# Designing a minibinder against a YcgL domain-containing protein

The target is a YcgL domain-containing protein from Methylophilaceae.

Target sequence: MKVDIYKSASSNHKFISVVAGSDISHVEVQDPDFAKLIRKSSGVELDESPASLITSDIKKQGYHLHLARYPIC

Starting binder sequence: SSEERKLIRRIKREINDLEEIAEELAKKGIRSAKDKLLSVFRKLHEEAKEKLSPKNREEIERIIEDGYLYVKTELSDEENN

Co-folded model of the target and the binder:
């Protein structure tokens, strides 16, 4: 699967991935950090093995939100 | 379960460290280490699948996959930036 990846304009650690070439305006996310987006990458190939959960999210809801710096509990 | 909790904390720490390394290399324009860093995520994914209970496995695999995509994106050539 190829995806386009957008970064939050206000956070360096929040991202949205969609199928490459799809319209990002249909993605409704409540987090205000996603109100403005910067296109980060285009046509990124997702590997089946380490990206299976990401691919599943995109197939089910049309996008995947990924975060960096998950808290260590 | 104490041993499992320690493993989860180590995996999260390694991911955060890899993300920081990727950011530093990207600032320097260094992309040659991308495949090596991504291979660590594959090892973490295999370790989580093998050693974690089913209850925790999917959550931790999702965190690993997010870190993988972050590092891949940080160290990839950018066409639209």
């Amino acid at each position: 699967m190829k995806v386009d990846i957008y970064k939050s304009a206000s956070s360096n650690h929040k991202f949205i991935s969609v199928v490459a070439g799809s319209d990002i305006s249909h993605v409704e996310v409540q987090d205000p950090d996603f109100a403005k987006l910067i296109r980060k990458s285009s046509g990124v190939e997702l590997d089946e093995s380490p990206a299976s959960l990401i691919t599943s999210d995109i197939k089910k809801q049309g996008y995947h939100l990924h975060l960096a710096r998950y808290p260590i509990c | 379960s104490s041993e499992e909790r320690k493993l989860i904390r180590r995996i999260k720490r390694e991911i955060n460290d890899l993300e920081e390394i990727a950011e530093e290399l990207a600032k320097k324009g260094i992309r040659s280490a991308k495949d090596k860093l991504l291979s660590v995520f594959r090892k973490l994914h295999e370790e989580a699948k093998e050693k974690l209970s089913p209850k925790n496995r999917e959550e931790i695999e999702r965190i690993i996959e997010d870190g993988y995509l972050y590092v891949k994106t940080e160290l990839s050539d950018e066409e639209n930036n």

All structures and binding effects here are computed predictions rather than measurements.

## Round 1

Problem: Binder Arg9 lies against target Ile72 and Cys73, while binder Glu19 and Glu20 meet target Arg69, the former through a salt bridge. What does p.Arg9Lys/p.Glu19Leu/p.Glu20Asn do?

Solution: The variant is predicted to bind more weakly, so the starting design remains the parent sequence. Binder Asn20 hydrogen-bonds to target Arg69, but the new leucine loses the salt bridge and the lysine makes little contact. Removing two acids beside an arginine may be costly.

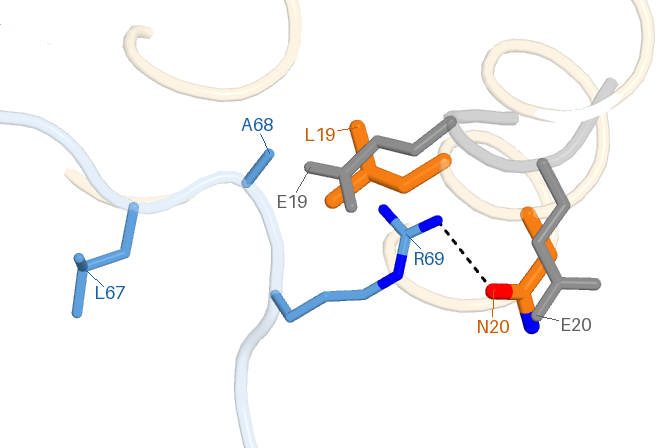
The swaps p.Glu19Leu/p.Glu20Asn, with old side chains gray, new ones orange, and target Leu67, Ala68 and Arg69 blue. Here and below, any dashes link polar atoms that lie close in one sampled model; the description keeps to bonds found in a majority of the models.

## Round 2

Problem: Binder Glu23 forms a salt bridge with target Arg69, and binder Glu65 hydrogen-bonds to the backbone of target Ser52, Leu53 and Ile54. How does p.Glu23Thr/p.Glu65Met fare?

Solution: The calculation strongly disfavors it. No reliable complex emerges, though neither replacement could reproduce its glutamate's bonding.

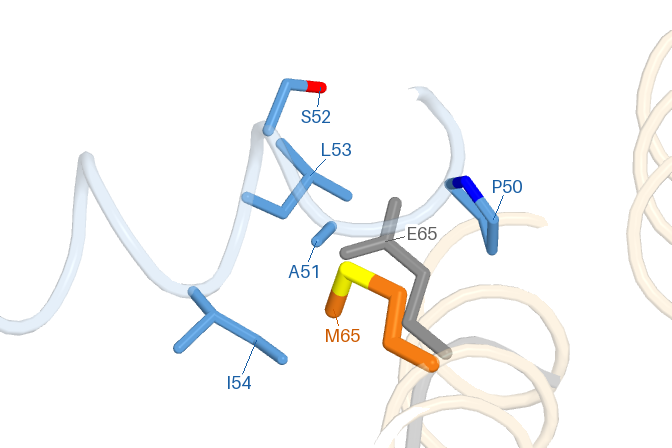
The swap p.Glu65Met beside target Pro50 through Ile54.

## Round 3

Problem: Binder Asn16 and Glu65 bond to the target backbone at Tyr70 and around Leu53, respectively; binder Glu78 has no steady partner. What follows from p.Asn16Arg/p.Glu65Ile/p.Glu78Arg?

Solution: Binding is predicted to be much weaker. The binder's placement is uncertain, so isoleucine's inability to supply those hydrogen bonds is only one possible cause.

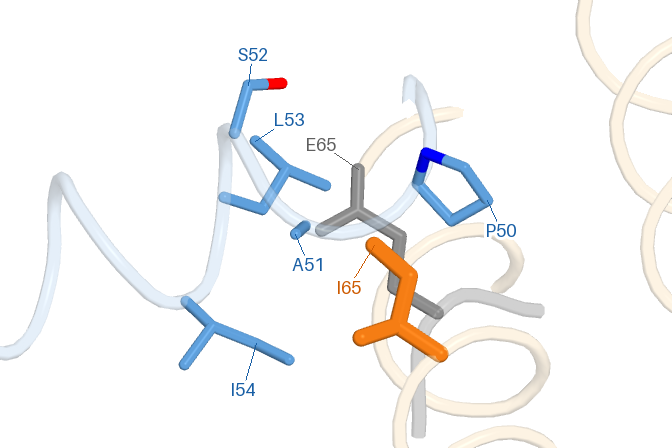
The swap p.Glu65Ile beside target Pro50 through Ile54.

## Round 4

Problem: Binder Glu20 and Glu23 contact target Arg69, and binder Asp66 hydrogen-bonds to target His64 and Tyr70. Does p.Glu20Gln/p.Glu23Asp/p.Asp66Tyr help or hurt?

Solution: It is expected to hurt. Binder Gln20 and Asp23 lose touch with the target, and binder Tyr66 rests on target His66 without either hydrogen bond. Aspartate at 23 keeps the charge but probably lacks the reach.

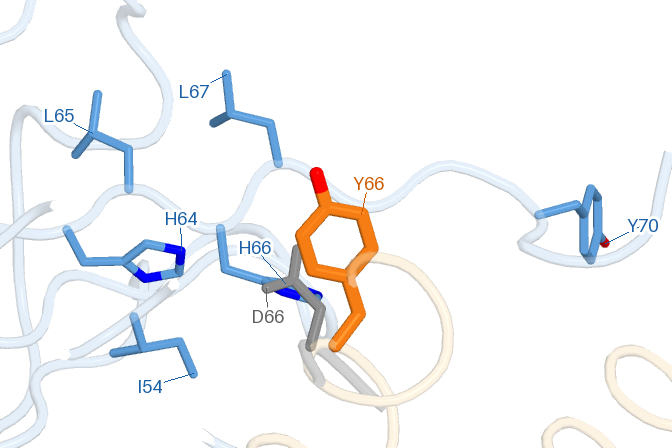
The swap p.Asp66Tyr with target His64, His66 and Tyr70.

## Round 5

Problem: Binder Arg9 touches target Ile72, binder Ile63 touches target Tyr70, and binder Leu69 sits among target Ile5, Ile54 and His66. What about p.Arg9Asp/p.Ile63Tyr/p.Leu69Thr?

Solution: Much weaker binding is predicted, with no dependable structure to inspect. A small, polar threonine may fill the leucine's largely hydrophobic site poorly, but the swaps cannot be separated.

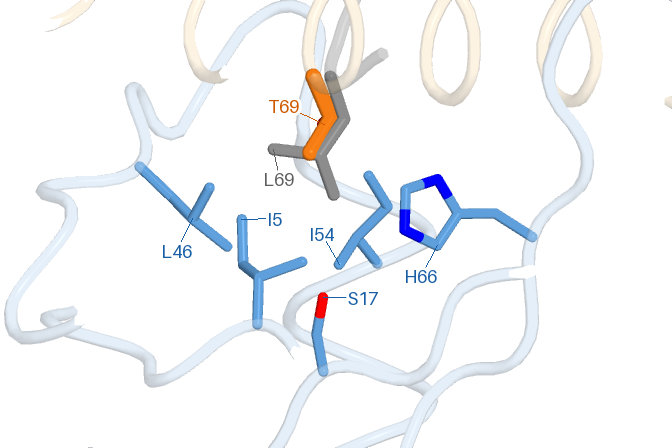
The swap p.Leu69Thr among target Ile5, Leu46, Ile54 and His66.

## Round 6

Problem: Binder Arg9 meets the target's C-terminal end, while binder Glu65 and Asp66 supply neighboring sets of hydrogen bonds. Where does p.Arg9Ser/p.Glu65Trp/p.Asp66Leu lead?

Solution: It is heavily disfavored by the calculation. The new contacts are unclear; trading two bonding carboxylates for hydrophobic groups is a plausible cause.

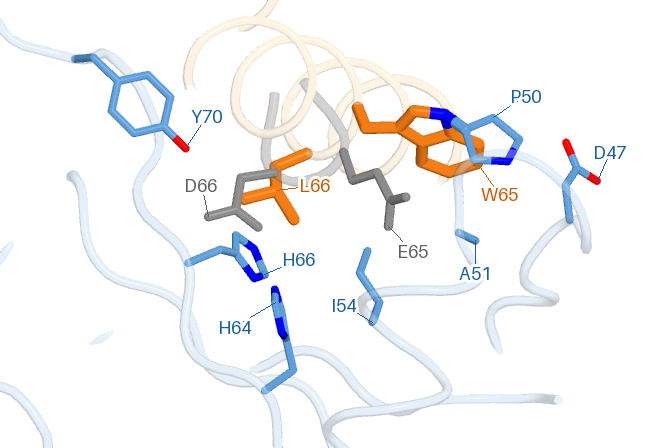
The swaps p.Glu65Trp/p.Asp66Leu near target Pro50, Ile54, His64 and Tyr70.

## Round 7

Problem: Binder Asp66 bonds to target His64 and Tyr70, binder Lys72 touches target Val44, and binder Thr73 touches target Ile5 and Lys40. What comes of p.Asp66Met/p.Lys72Thr/p.Thr73Asn?

Solution: These swaps are expected to hurt badly. The binder cannot be placed with confidence, but losing the aspartate's hydrogen bonds is again a suspect.

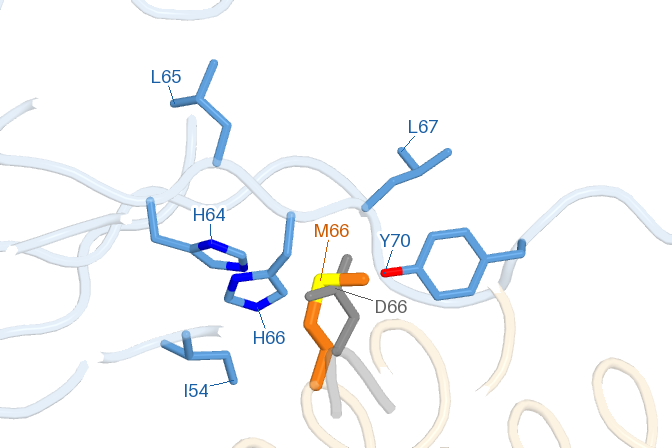
The swap p.Asp66Met with target His64, His66 and Tyr70.

## Round 8

Problem: Binder Arg62 forms a salt bridge with target Asp57, and binder Glu65 bonds to the backbone around target Leu53. How does p.Arg62Trp/p.Glu65His compare?

Solution: It is predicted to bind more weakly than the parent sequence. The tryptophan lies across target Leu53, Asp57 and His64, and the histidine bonds to the backbone of target Pro50 and Leu53. Ring packing apparently fails to repay the lost charged interactions.

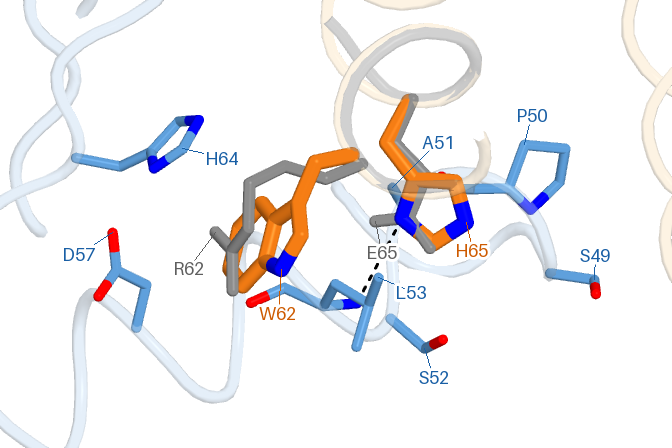
The swaps p.Arg62Trp/p.Glu65His with target Pro50, Leu53, Asp57 and His64.

## Round 9

Problem: Binder Asp66 bonds to target His64 and Tyr70; the binder's own Tyr70 touches target Phe15 and Ala68, and its Thr73 touches target Ile5. What does p.Asp66Val/p.Tyr70Met/p.Thr73Asn do?

Solution: Predicted binding falls sharply. Without a trustworthy structure, we can only note that valine, like the earlier replacements at 66, has no carboxylate.

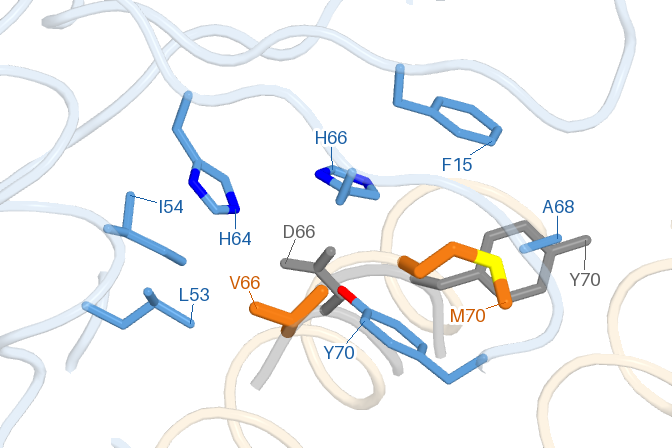
The swaps p.Asp66Val/p.Tyr70Met near target Phe15, His64, His66 and Tyr70.

## Round 10

Problem: Binder Glu65 bonds to the backbone around target Leu53, binder Thr73 touches target Ile5 and Lys40, and binder Glu78 has no lasting contact. What happens with p.Glu65Gly/p.Thr73Met/p.Glu78Asn?

Solution: This design is predicted to bind more tightly and becomes the parent sequence. The glycine gives up those hydrogen bonds, but the methionine adds target Phe15 to its neighbors and the asparagine bonds to target Ser41. Binder Arg42 and His45, on the second helix, also reach the target. Fuller hydrophobic packing and extra room near target Pro50 may both contribute.

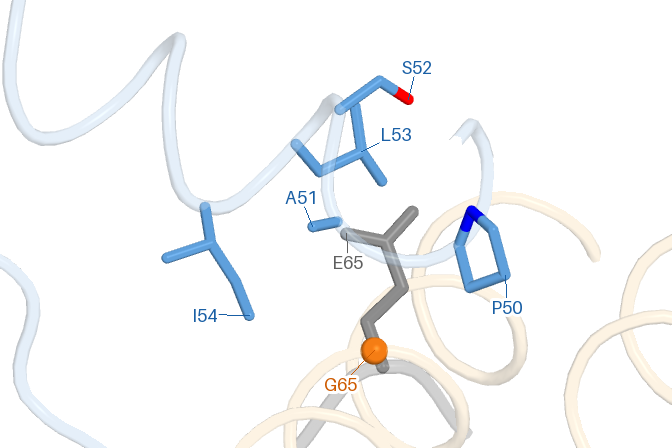
The swap p.Glu65Gly beside target Pro50 through Ile54.

## Round 11

Problem: Binder Gly65 grazes target Pro50 and Ile54, and binder Asn80 brushes target Arg39 through Ser41. How does p.Gly65Met/p.Asn80Gln fare?

Solution: The calculation disfavors it. The methionine contacts target Pro50, Leu53 and Ile54 and the glutamine meets target Lys40, yet binder Arg42 and His45 each lose a contact. Bulk at 65 may hold the second helix away.

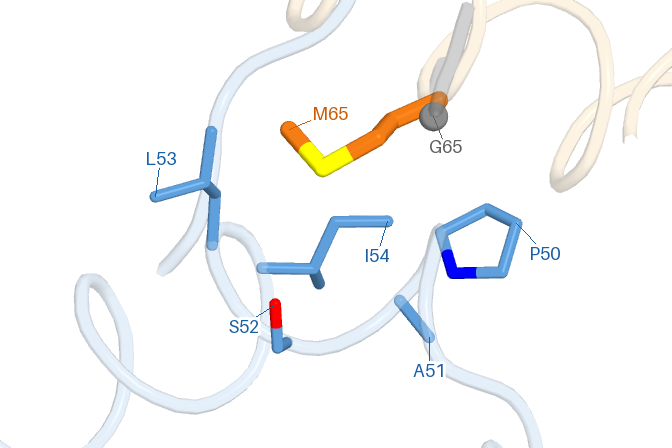
The swap p.Gly65Met beside target Pro50 through Ile54.

## Round 12

Problem: Binder Glu19 forms a salt bridge with target Arg69, and binder Tyr70 rests on target Phe15 and Ala68. What follows from p.Glu19Val/p.Tyr70His?

Solution: Much tighter binding is predicted, and both swaps enter the parent sequence. The histidine keeps the tyrosine's neighbors and adds a hydrogen bond to target His66, while the valine scarcely reaches the target. The smaller polar ring is the likelier contributor, though it is not tested alone.

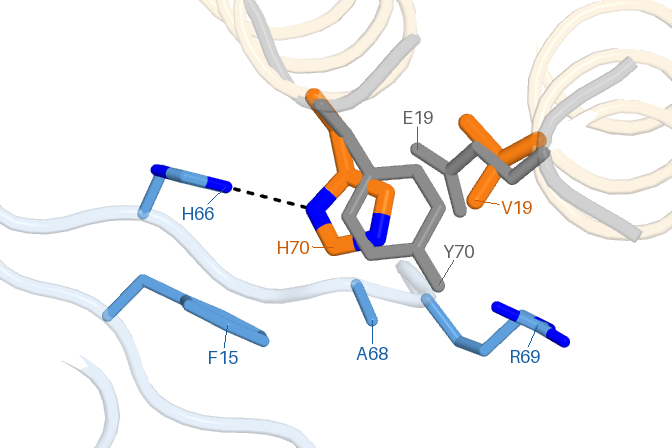
The swaps p.Glu19Val/p.Tyr70His with target Phe15, His66, Ala68 and Arg69.

## Round 13

Problem: Binder His45 lies against target Ser49 and Pro50; binder Val40 and Ser76 have no steady target partners. What does p.Val40Ile/p.His45Phe/p.Ser76Asn do?

Solution: Predicted binding is essentially unchanged, and the parent sequence stays. The phenylalanine keeps the same neighbors, suggesting either ring serves, and the isoleucine stays out of contact. The asparagine bonds to target Ser41 as binder Met73 loses its backbone bond there, perhaps an even trade.

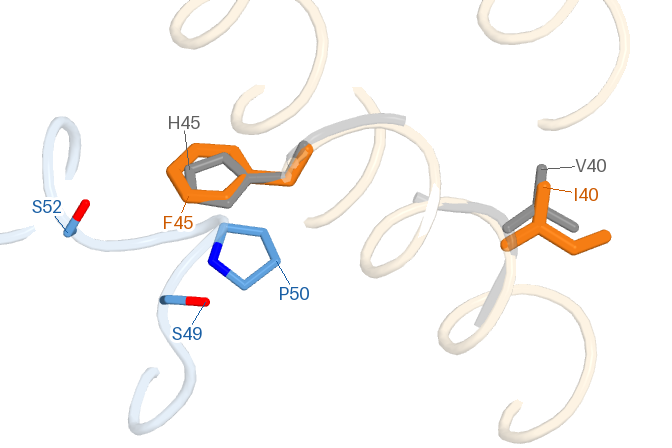
The swaps p.Val40Ile/p.His45Phe with target Ser49, Pro50 and Ser52.

## Round 14

Problem: Binder Asn16 bonds to the backbone of target Tyr70, while binder Glu23 and Arg62 pair with target Arg69 and Asp57, respectively. What about p.Asn16Asp/p.Glu23Thr/p.Arg62Ala?

Solution: It is expected to hurt greatly. The aspartate gains a salt bridge to target Arg69, which probably cannot offset losing the backbone bond and both original bridges.

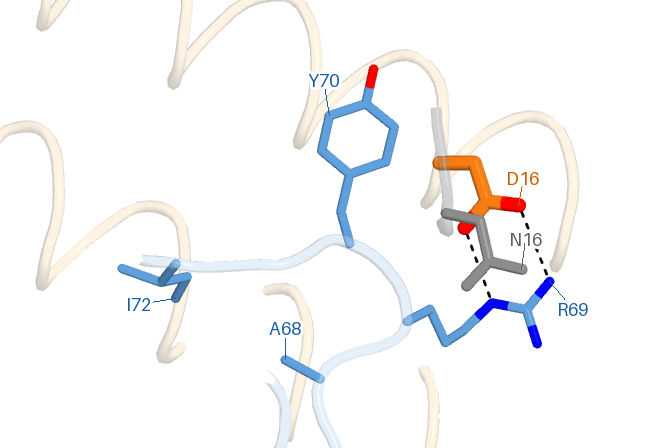
The swap p.Asn16Asp near target Arg69, Tyr70 and Ile72.

## Round 15

Problem: Binder Lys72 touches target Val44 and bonds to the backbone of target Glu45; binder Ser76 and Glu79 lack stable contacts. Does p.Lys72Ala/p.Ser76Asn/p.Glu79Ser help or hurt?

Solution: It is expected to help, and becomes the parent sequence. The alanine only skims target Val44, but the asparagine packs there and bonds to target Ser41 and Ser42, while the serine bonds to the backbone of target Lys40. Since p.Ser76Asn also appears in the neutral round 13, any benefit may depend on the accompanying swaps.

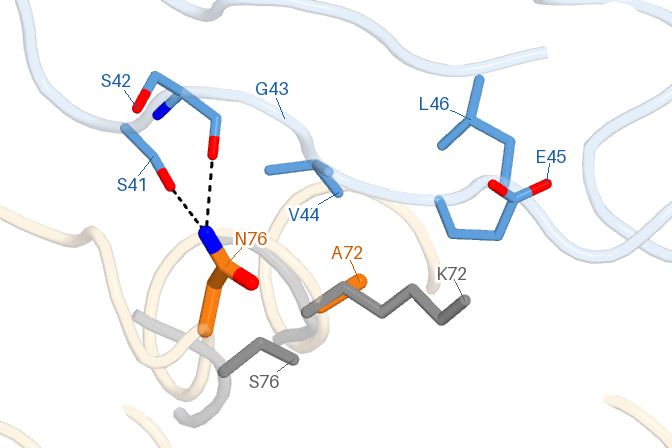
The swaps p.Lys72Ala/p.Ser76Asn along target Ser41 through Leu46.

## Round 16

Problem: Binder Lys12 touches target Ile72, binder Ile63 touches target Tyr70, and binder His70 bonds to target His66. Where does p.Lys12Met/p.Ile63Leu/p.His70Tyr lead?

Solution: The variant is predicted to bind far more weakly. The methionine shifts to target Pro71, the leucine loses contact, and the tyrosine fails to engage target His66. This supports a role for binder His70 without isolating it.

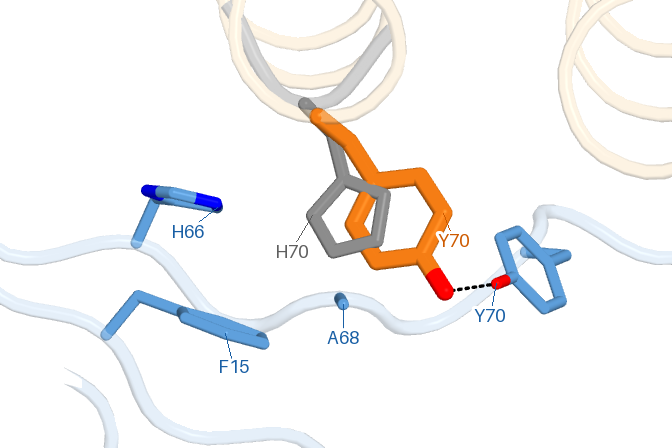
The swap p.His70Tyr with target Phe15, His66 and Ala68.

## Round 17

Problem: Binder Glu23 pairs with target Arg69, binder Tyr68 covers target Pro50 and Ala51, and binder Asn81 bonds to target Lys40. How does p.Glu23Asp/p.Tyr68Ile/p.Asn81Gln compare?

Solution: It is strongly disfavored by the calculation. The isoleucine touches target Glu48 and Pro50, while the aspartate and glutamine lose their partners. These polar contacts seem sensitive to a single methylene of length.

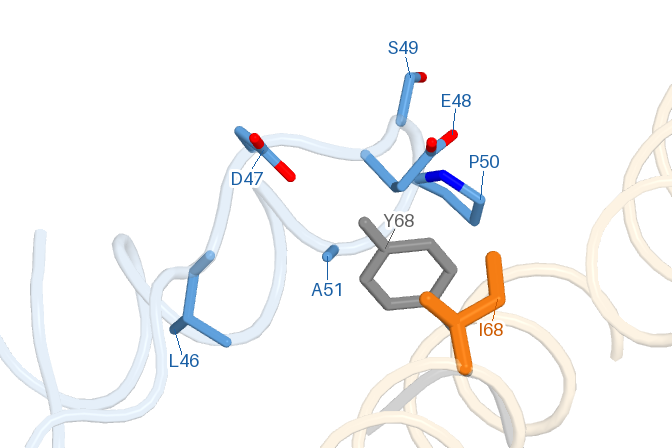
The swap p.Tyr68Ile beside target Leu46 through Ala51.

## Round 18

Problem: Binder Glu46 has no steady contact, binder Asp66 bonds to target His64 and Tyr70, and binder Asn76 bonds to target Ser41 and Ser42. What comes of p.Glu46Thr/p.Asp66Trp/p.Asn76Ser?

Solution: Weaker binding is predicted. The tryptophan spreads over target His66, Arg69 and Tyr70 and bonds to the backbone of target Leu67; the serine hardly makes contact, and the threonine makes no steady one. The lost hydrogen bonds likely outweigh the added surface.

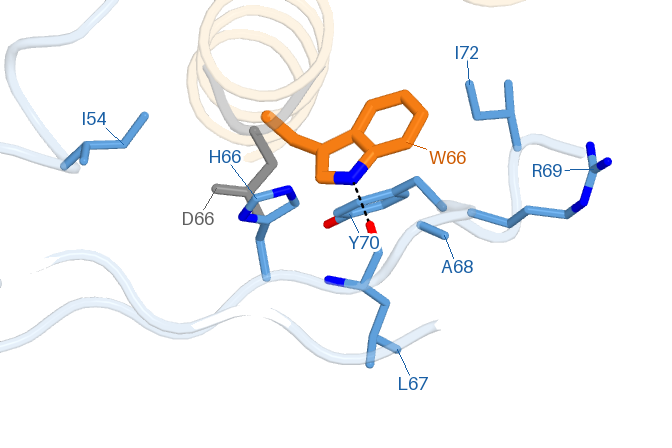
The swap p.Asp66Trp with target His66, Leu67, Arg69 and Tyr70.

## What this target wants from a binder

The best design comes from round 15 and is predicted to bind far more tightly than the start. It carries p.Glu19Val/p.Glu65Gly/p.Tyr70His/p.Lys72Ala/p.Thr73Met/p.Ser76Asn/p.Glu78Asn/p.Glu79Ser.

Final binder sequence: SSEERKLIRRIKREINDLVEIAEELAKKGIRSAKDKLLSVFRKLHEEAKEKLSPKNREEIERIIGDGYLHVAMELNDNSNN

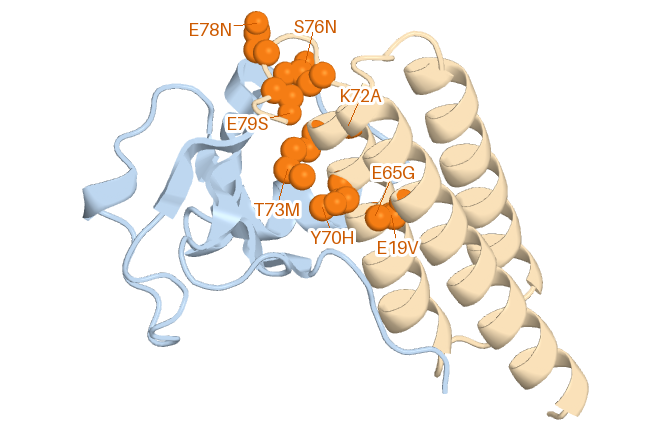
The final complex, with the target pale blue, the binder pale orange and side chains that differ from the start as orange spheres.

Every round combines swaps, so preferences at single positions are inferences. On the binder's third helix, the predictions favor hydrophobic Leu69 and Met73 against the patch around target Ile5, and glycine at 65. They also favor matched polar groups: binder Asp66 for target His64 and Tyr70, binder His70 for target His66, and binder Arg62 for target Asp57.

On either side, they favor binder Asn16 for the backbone of target Tyr70, a long acid at 23 for target Arg69, and small, neutral polar residues in the binder's tail along target Arg39 through Ser42. They disfavor designs that replace binder Asp66, shorten binder Glu23, or put a large hydrophobic or aromatic side chain at 65, even when new packing appears.